A binder for this site had to reconcile two kinds of surface: a loop carrying glutamates, which are costly to bury without polar partners, and greasy side chains on the helices beside it. The target was a Hahella sequence annotated as "polyketide synthase modules and related protein", possibly a single domain, and the binder was an antibody Fv. All structures and binding outcomes here were computed predictions, and none came from an assay.

Target sequence: MKLEKEYIVSFILDRASELTKTSREQLIGDTALASIGVDSLYAVLICGRLEDHFGIEIEPILMFEHRTANEVADALLKMAQPV

Starting Fv: VH: DVQLQESGPSLVKPSQTLSLTCSVTGDSITGRYWSWIRKFPGNRLEYMGYVYSPVGPRYNPSLKSRISITRDTSKNQYYLDLNSVTTEDTATYYCANLRRGYWGQGTLVTVSA VL: DIVLTQSPATLSVTPGNSVSLSCRASQSVNILLHWYQQKSHESPRLLIKYATQLMSGIPSRFRGRGRGTRFRLSINSVETEDFGMYFCQQLASWPYTFGGGTKLEIK

In silico complex, binder last:
């Protein structure tokens, strides 16, 4: 299975929806995660779930440097290789 | 379980290169941050740098011109080379995956004439 | 580099009493701060990540709190196995520096 942006974005939005209790259908890749209630704690939780799901380690500052799932996914793809 | 083990010389002469190996068992080194940390006499810890396969290493700027961290994925090992050592480089050297809390047992390297 | 200042440098305590260790950052690290324990002749052990998250297998008498520049590690009812060095580490800005440590010793 290749590591693809659409998978990463969908995964992030699903986790954000679960944590903030926001309707998943209202979320898109450019949604500002802070605007829907993703705070610092939720950001590190999502980071941990990304790591567990994709089997790679991620510097948690990445979740703080980027505002949207699209931006996080782009940063992650620059760091990682297909599995 | 994941285990890390340092190996290399315990005594290095000034101006030489300090070379250490970290052997990792129980996990692949791919997709993980593999670090070298040292502890000086007096309990000061310094994060020396890491390698993140497949990207590349990142080094503490204080060591940039002297340090090299490399890896060999086929042996599941990564390495520290520290050039031009002085007595100030005497320390216990640890290999670690800090993200998951795994550390080697540490190896004391003394730099002495 | 972000400087982490730990205080006190040494803390003497009778087992059964509670203690609190301080870590102060020279600039905000948000919640990106870890606590480690290092006993004599052992490697450091990660106790708490992200200021407050207790690692699996660490006793509940350990508690972390703080955000920004001021952090504390509390140990309720210190046990004899708790003596040793405690370090904080920030993960907000490279290089990810450590504090100078607090030595917890028996009184």
């Amino acid at each position: 299975m290749k590591l693809e942006k659409e998978y990463i974005v969908s995964f992030i939005l699903d986790r954000a929806s679960e944590l903030t209790k926001t309707s998943r259908e209202q979320l898109i890749g450019d949604t500002a995660l802070a605007s829907i209630g993703v705070d610092s704690l939720y950001a590190v939780l999502i980071c941990g779930r990304l790591e567990d799901h994709f089997g790679i380690e991620i510097e948690p500052i990445l979740m703080f440097e980027h505002r949207t799932a699209n931006e996080v996914a782009d940063a992650l793809l620059k760091m990682a290789q297909p599995v | 379980d994941v285990q890390l083990q340092e190996s290399g010389p315990s005594l290095v002469k000034p101006s030489q290169t300090l070379s250490l190996t970290c052997s990792v068992t129980g996990d692949s080194i791919t997709g993980r941050y593999w670090s070298w940390i040292r502890k000086f006499p007096g309990n000061r810890l310094e994060y020396m740098g890491y390698v993140y396969s497949p990207v590349g290493p990142r080094y503490n700027p204080s060591l940039k011109s002297r340090i090299s961290i490399t890896r060999d994925t086929s042996k599941n090992q990564y390495y520290l080379d520290l050039n031009s050592v002085t007595t100030e480089d005497t320390a216990t050297y640890y290999c670690a995956n800090l993200r998951r809390g795994y550390w080697g047992q540490g190896t004391l390297v003394t730099v002495s004439a | 580099d972000i400087v982490l200042t730990q205080s006190p440098a040494t803390l003497s305590v009778t087992p059964g009493n509670s203690v609190s260790l301080s870590c102060r950052a020279s600039q905000s690290v948000n919640i990106l701060l870890h606590w480690y324990q290092q006993k004599s002749h052992e490697s450091p052990r990660l106790l708490i990540k992200y200021a407050t998250q207790l690692m699996s297998g660490i006793p509940s008498r350990f508690r972390g709190r703080g955000r920004g520049t001021r952090f504390r590690l509390s140990i309720n009812s210190v046990e004899t196995e708790d003596f040793g060095m405690y370090f904080c580490q920030q993960l907000a800005s490279w290089p990810y520096t450590f504090g100078g440590g607090t030595k917890l010793e028996i009184k």

The prefixes H: and L: mark the antibody's heavy and light chains, and unprefixed residues belong to the target. Numbering is sequential along each chain and follows no antibody scheme.

In the starting model, H:Arg32, H:Asn97 and H:Arg100 surrounded Glu57, while H:Tyr50, H:Arg58 and L:Tyr96 bonded to Glu59. H:Tyr33 lay along that loop, H:Arg99 reached Glu51, and the light chain covered Val44, Pro60, Ile61 and Phe64. Each round tested swaps against the parent, meaning the best design up to that point.

Round 1 tried H:R32F + H:R99Y, and the modelled interface deteriorated sharply. The arginines had formed salt bridges with Glu57 and Glu51 respectively, and the variant could not be placed reliably on the target. Replacing positive charges with neutral rings beside an acidic surface was the likely cause, though the two effects could not be separated.

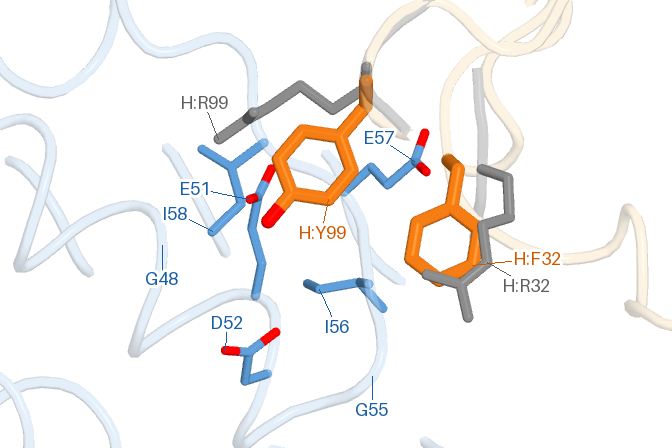
H:R32F + H:R99Y laid onto the parent's pose near Glu51, Glu57 and Ile58, with old side chains gray, new ones orange and target residues blue. Each close-up shows one of several predicted models, with close polar atoms joined by dashes; only those that persist from model to model count as bonds in the text.

With H:R99K in round 2, the modelled interface improved, and the variant became the parent. Lysine kept the Glu51 salt bridge, the hydrogen bond to the Ile58 backbone and the contact with Glu57. It also packed against Glu51, while H:Arg100 stopped packing against Glu57. The smaller charged group may have fitted better between the glutamates.

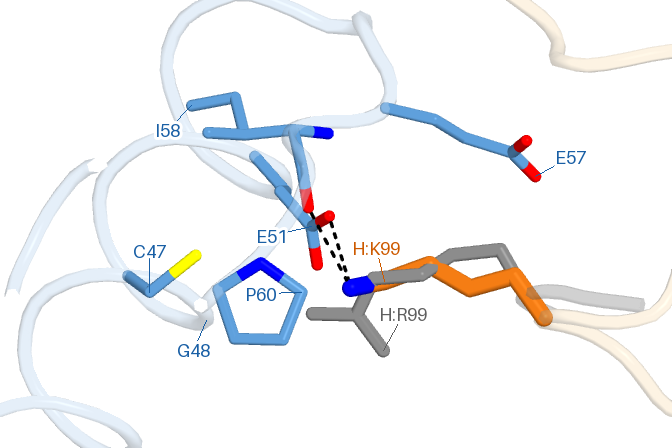
H:R99K beside Glu51, Glu57 and Ile58.

H:Y33T, in round 3, made the modelled interface deteriorate. Tyrosine had stretched across Glu57, Ile58 and Glu59, whereas threonine reached only Glu57. The backbone hydrogen bonds from this position and H:Gly31 to Glu57 also disappeared, suggesting that the ring helped hold the two loops in register.

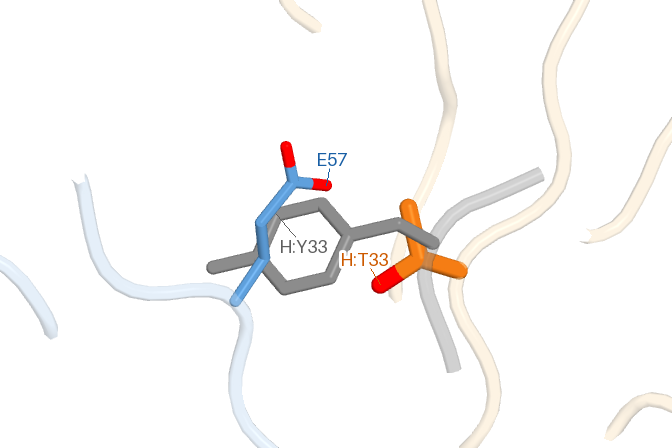
H:Y33T next to Glu57, with the parent laid onto the variant's pose.

Round 4 combined H:R32Y + H:R100I + L:N30L + L:L32D, and the modelled interface deteriorated severely. In the parent, both arginines met Glu57, L:Asn30 hydrogen-bonded to Ser40, and L:Leu32 rested on Pro60, Ile61 and Phe64. No dependable pose remained. Removing positive charge and pushing a carboxylate into a hydrophobic patch were both plausible causes.

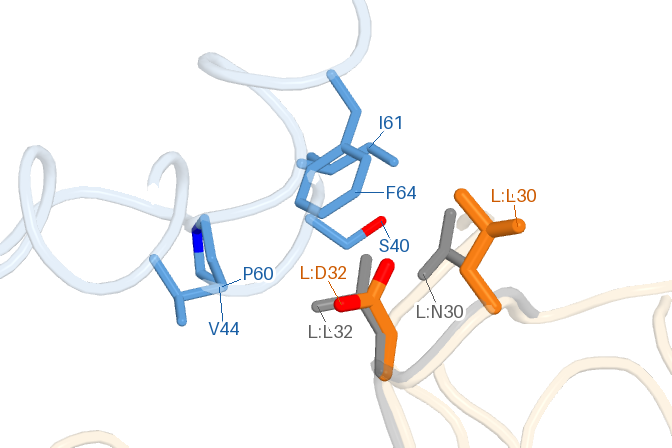
L:L32D + L:N30L overlaid on the parent's pose near Ser40, Pro60, Ile61 and Phe64.

In round 5, H:R32I alone brought a large deterioration of the modelled interface. Arginine had lain against Glu57, and with isoleucine the placement of the antibody became uncertain. This position appeared to need a long, positively charged side chain, for which a short, branched hydrocarbon was a poor substitute.

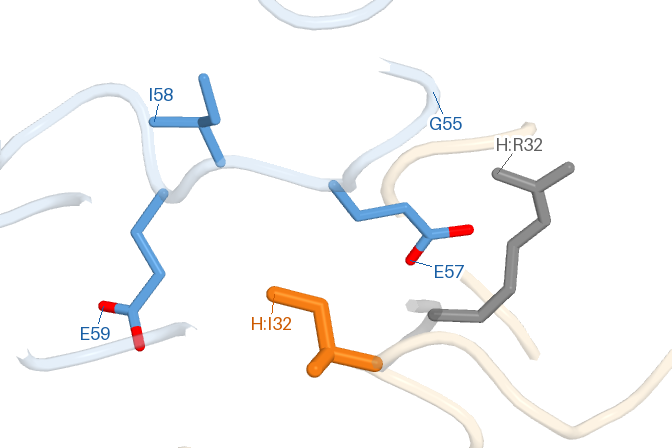
H:R32I near Gly55, Glu57, Ile58 and Glu59.

Round 6 paired H:R32K + H:Y33F and left the modelled interface essentially unchanged, so the parent stayed. Lysine lay against Glu57 as arginine had, and phenylalanine reproduced the tyrosine's packing and backbone hydrogen bond. A positive charge and an aromatic ring seemed to be the features that mattered.

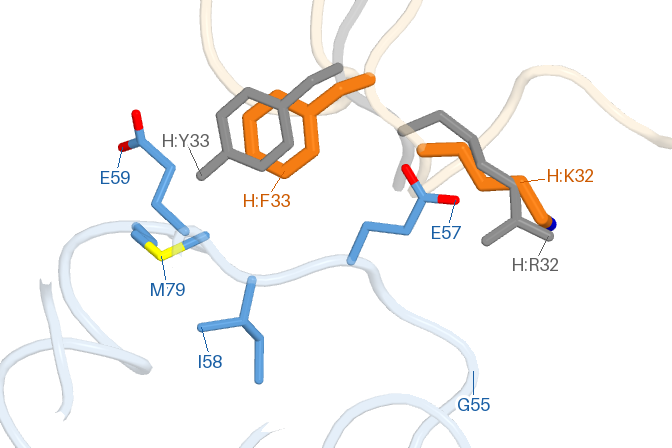
H:R32K + H:Y33F with Glu57, Ile58, Glu59 and Met79.

After H:G31T + H:G56A + H:N97K + L:Y50P in round 7, the modelled interface deteriorated greatly. H:Gly31 and H:Asn97 had hydrogen-bonded to Glu57, H:Gly56 had grazed Val83, and L:Tyr50 had covered Val44 and Pro60. Proline may have removed that cover and distorted its loop, but without a trustworthy pose or separate tests, no swap could be singled out.

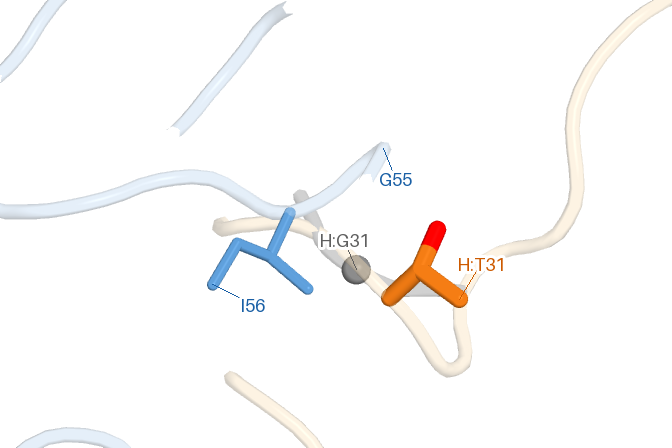
H:G31T beside Gly55 and Ile56.

Round 8 introduced H:Y50T + H:R100F, under which the modelled interface deteriorated steeply. Threonine lost the tyrosine's hydrogen bond to Glu59 and found no lasting contact. Phenylalanine only brushed Glu57, where arginine had made a salt bridge. Each glutamate thus lost a polar partner, which probably accounted for the result.

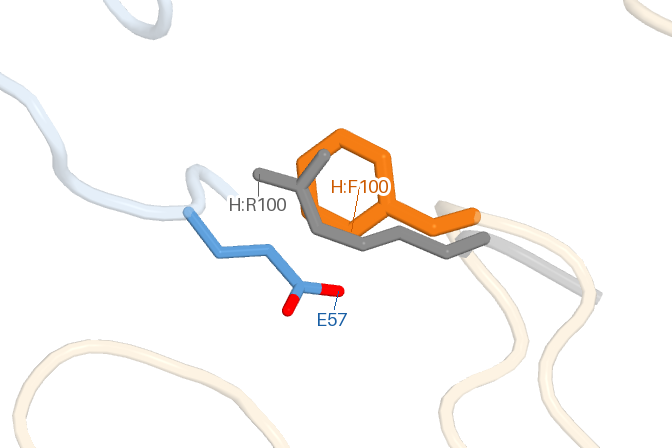
H:R100F next to Glu57.

The swaps in round 9 were H:P54S + H:R100M, and the modelled interface deteriorated. Serine kept the proline's contact with Ala80 and traded a backbone hydrogen bond with Val83 for a bond to the Met79 backbone. Methionine, long but uncharged, could not replace the salt bridge to Glu57, and this seemed the likelier cost.

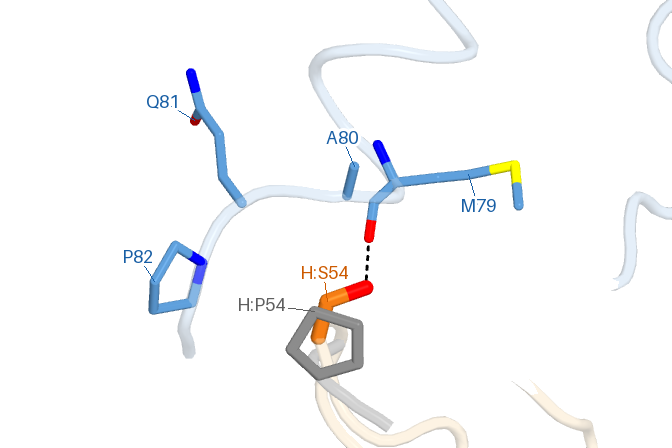
H:P54S alongside Met79, Ala80, Gln81 and Pro82.

Round 10 tested H:V55M, and the modelled interface held level. Valine had touched Met79 and Val83, while methionine touched Met79 alone. Extra hydrophobic length apparently offered nothing near the end of the target chain, and the swap was dropped.

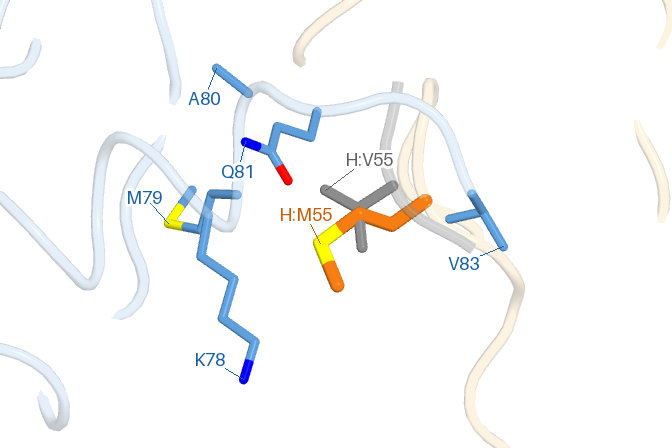
H:V55M near Met79 and Val83.

L:L32I, in round 11, made no appreciable difference to the quality of the modelled interface and was not kept. Isoleucine retained Phe64 but lost Pro60 and Ile61. Among other shifts, H:Tyr50 lost its bond to Glu59, H:Arg58 gained a salt bridge with Glu65, and H:Tyr33 reached Met79. The gains and losses may have cancelled.

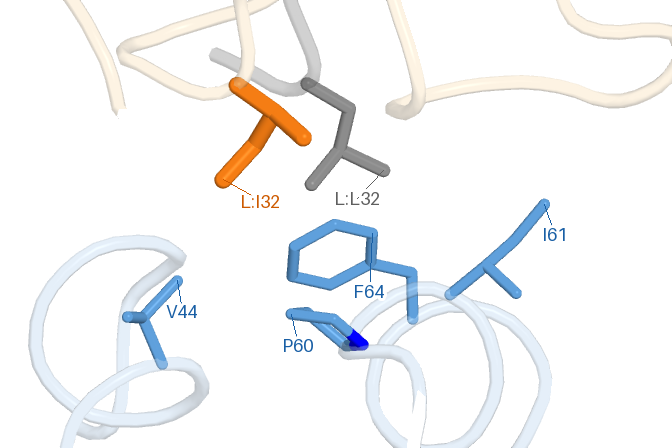
L:L32I among Val44, Pro60, Ile61 and Phe64.

Under H:N97G in round 12, the modelled interface fared about as well as before, and the parent was retained. The asparagine's hydrogen bond to Glu57 vanished with nothing in its place. It appeared dispensable, perhaps because charged neighbors already served that carboxylate.

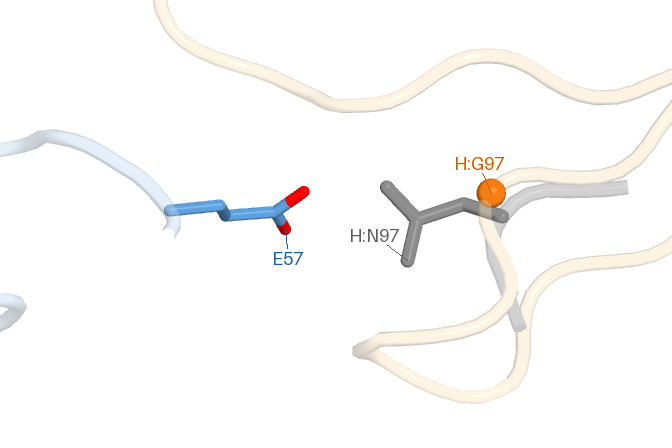
H:N97G beside Glu57.

Round 13 brought H:Y33F + H:V55G; the modelled interface improved, and both were carried forward. Phenylalanine preserved the tyrosine's contacts. Glycine gave up the valine's packing on Met79 and Val83, merely skimming Gln81 and Val83, and H:Tyr52 lost its bond to the Glu57 backbone. These contacts did not explain the gain, and neither swap was tested alone.

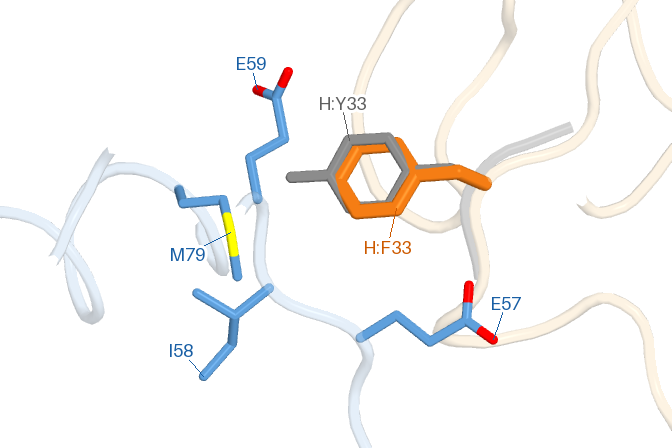
H:Y33F against Glu57, Ile58, Glu59 and Met79.

In round 14, H:G31L + H:Y52F + L:N30I + L:Q53M improved the modelled interface and gave a new parent. H:Leu31 kept the backbone bond with Glu57, H:Phe52 stayed on Met79, and both now packed against Ile56. L:Ile30 held Phe64 but lost the Ser40 hydrogen bond, while L:Met53 lightly touched Leu41, Val44 and Leu45. Nearby, H:Arg32 gained a bond to the Gly55 backbone and H:Phe33 reached Met79. Better hydrophobic cover of Ile56 and Met79 was a reasonable explanation, though the credit belonged to the set.

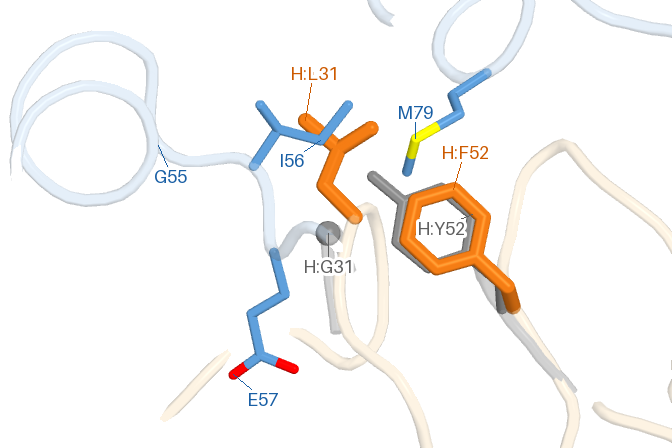
H:G31L + H:Y52F around Gly55, Ile56, Glu57 and Met79.

H:G56L followed in round 15, with the modelled interface neither improving nor deteriorating. Leucine, like glycine, only grazed Val83, so its added bulk seemed to find little to bury. The parent kept its glycine.

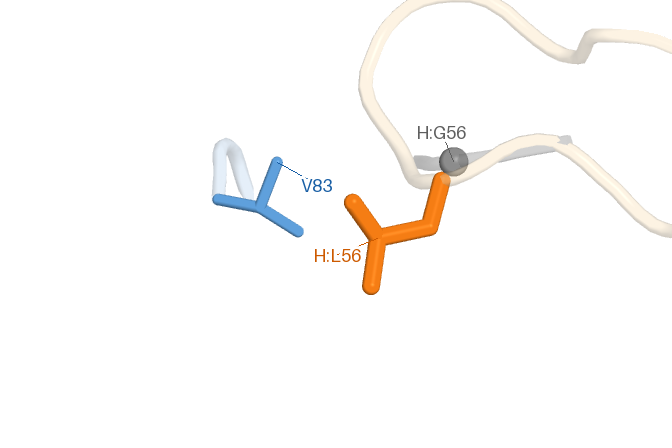
H:G56L near Val83.

Round 16 applied H:P54A + H:R58Y + H:R100G + L:Y96Q, and the modelled interface deteriorated heavily. Glu59 lost its salt bridge from H:Arg58, along with the hydrogen bond and packing from L:Tyr96. Alanine kept Ala80 but not Gln81 or Pro82, and several contacts gained in round 14 disappeared. H:Arg100 had only marginal contact with Glu57 in this parent, so stripping partners from Glu59 looked the more probable cause.

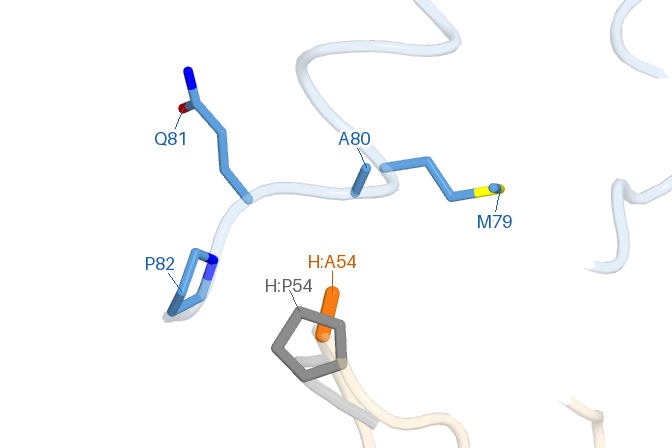
H:P54A beside Ala80, Gln81 and Pro82.

The best design overall came from round 14 and carried H:G31L + H:Y33F + H:Y52F + H:V55G + H:R99K + L:N30I + L:Q53M. Its modelled interface was greatly improved over the start and was predicted with confidence.

Final Fv: VH: DVQLQESGPSLVKPSQTLSLTCSVTGDSITLRFWSWIRKFPGNRLEYMGYVFSPGGPRYNPSLKSRISITRDTSKNQYYLDLNSVTTEDTATYYCANLKRGYWGQGTLVTVSA VL: DIVLTQSPATLSVTPGNSVSLSCRASQSVIILLHWYQQKSHESPRLLIKYATMLMSGIPSRFRGRGRGTRFRLSINSVETEDFGMYFCQQLASWPYTFGGGTKLEIK

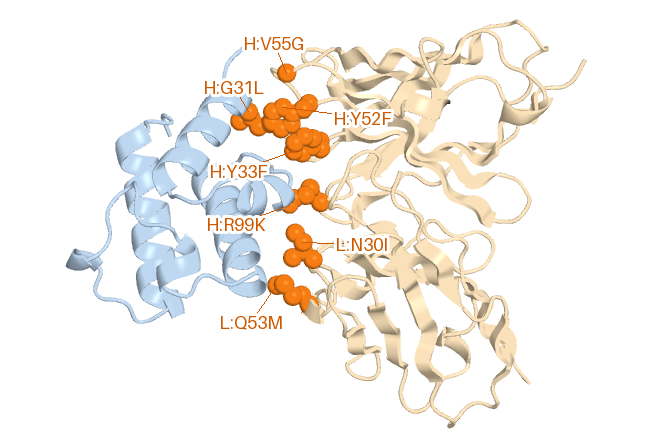
The whole final complex, with the target pale blue, the binder pale orange and side chains that differ from the start as orange spheres.

Taken together, the predictions favored positive charges and hydrogen-bond donors facing the glutamates, with hydrophobic packing around them. That meant lysine at H:99 for Glu51, a long cationic side chain at H:32 for Glu57, and an aromatic ring at H:33 along the loop. They also favored keeping H:Arg100 near Glu57, and H:Tyr50, H:Arg58 and L:Tyr96 around Glu59, although that evidence came only from combined swaps. On the flanks, the preferred design placed H:Leu31 and H:Phe52 over Ile56, and L:Ile30, L:Leu32 and L:Tyr50 across the patch formed by Val44, Pro60, Ile61 and Phe64.

Added bulk at H:55 or H:56 brought no predicted benefit, and the hydrogen bond from H:Asn97 could be spared. The changes to avoid, by these predictions, were exchanging the basic residues for neutral ones, replacing the H:33 ring with a small side chain and, less certainly, removing partners from Glu59 or putting an acid or a proline against the hydrophobic patch.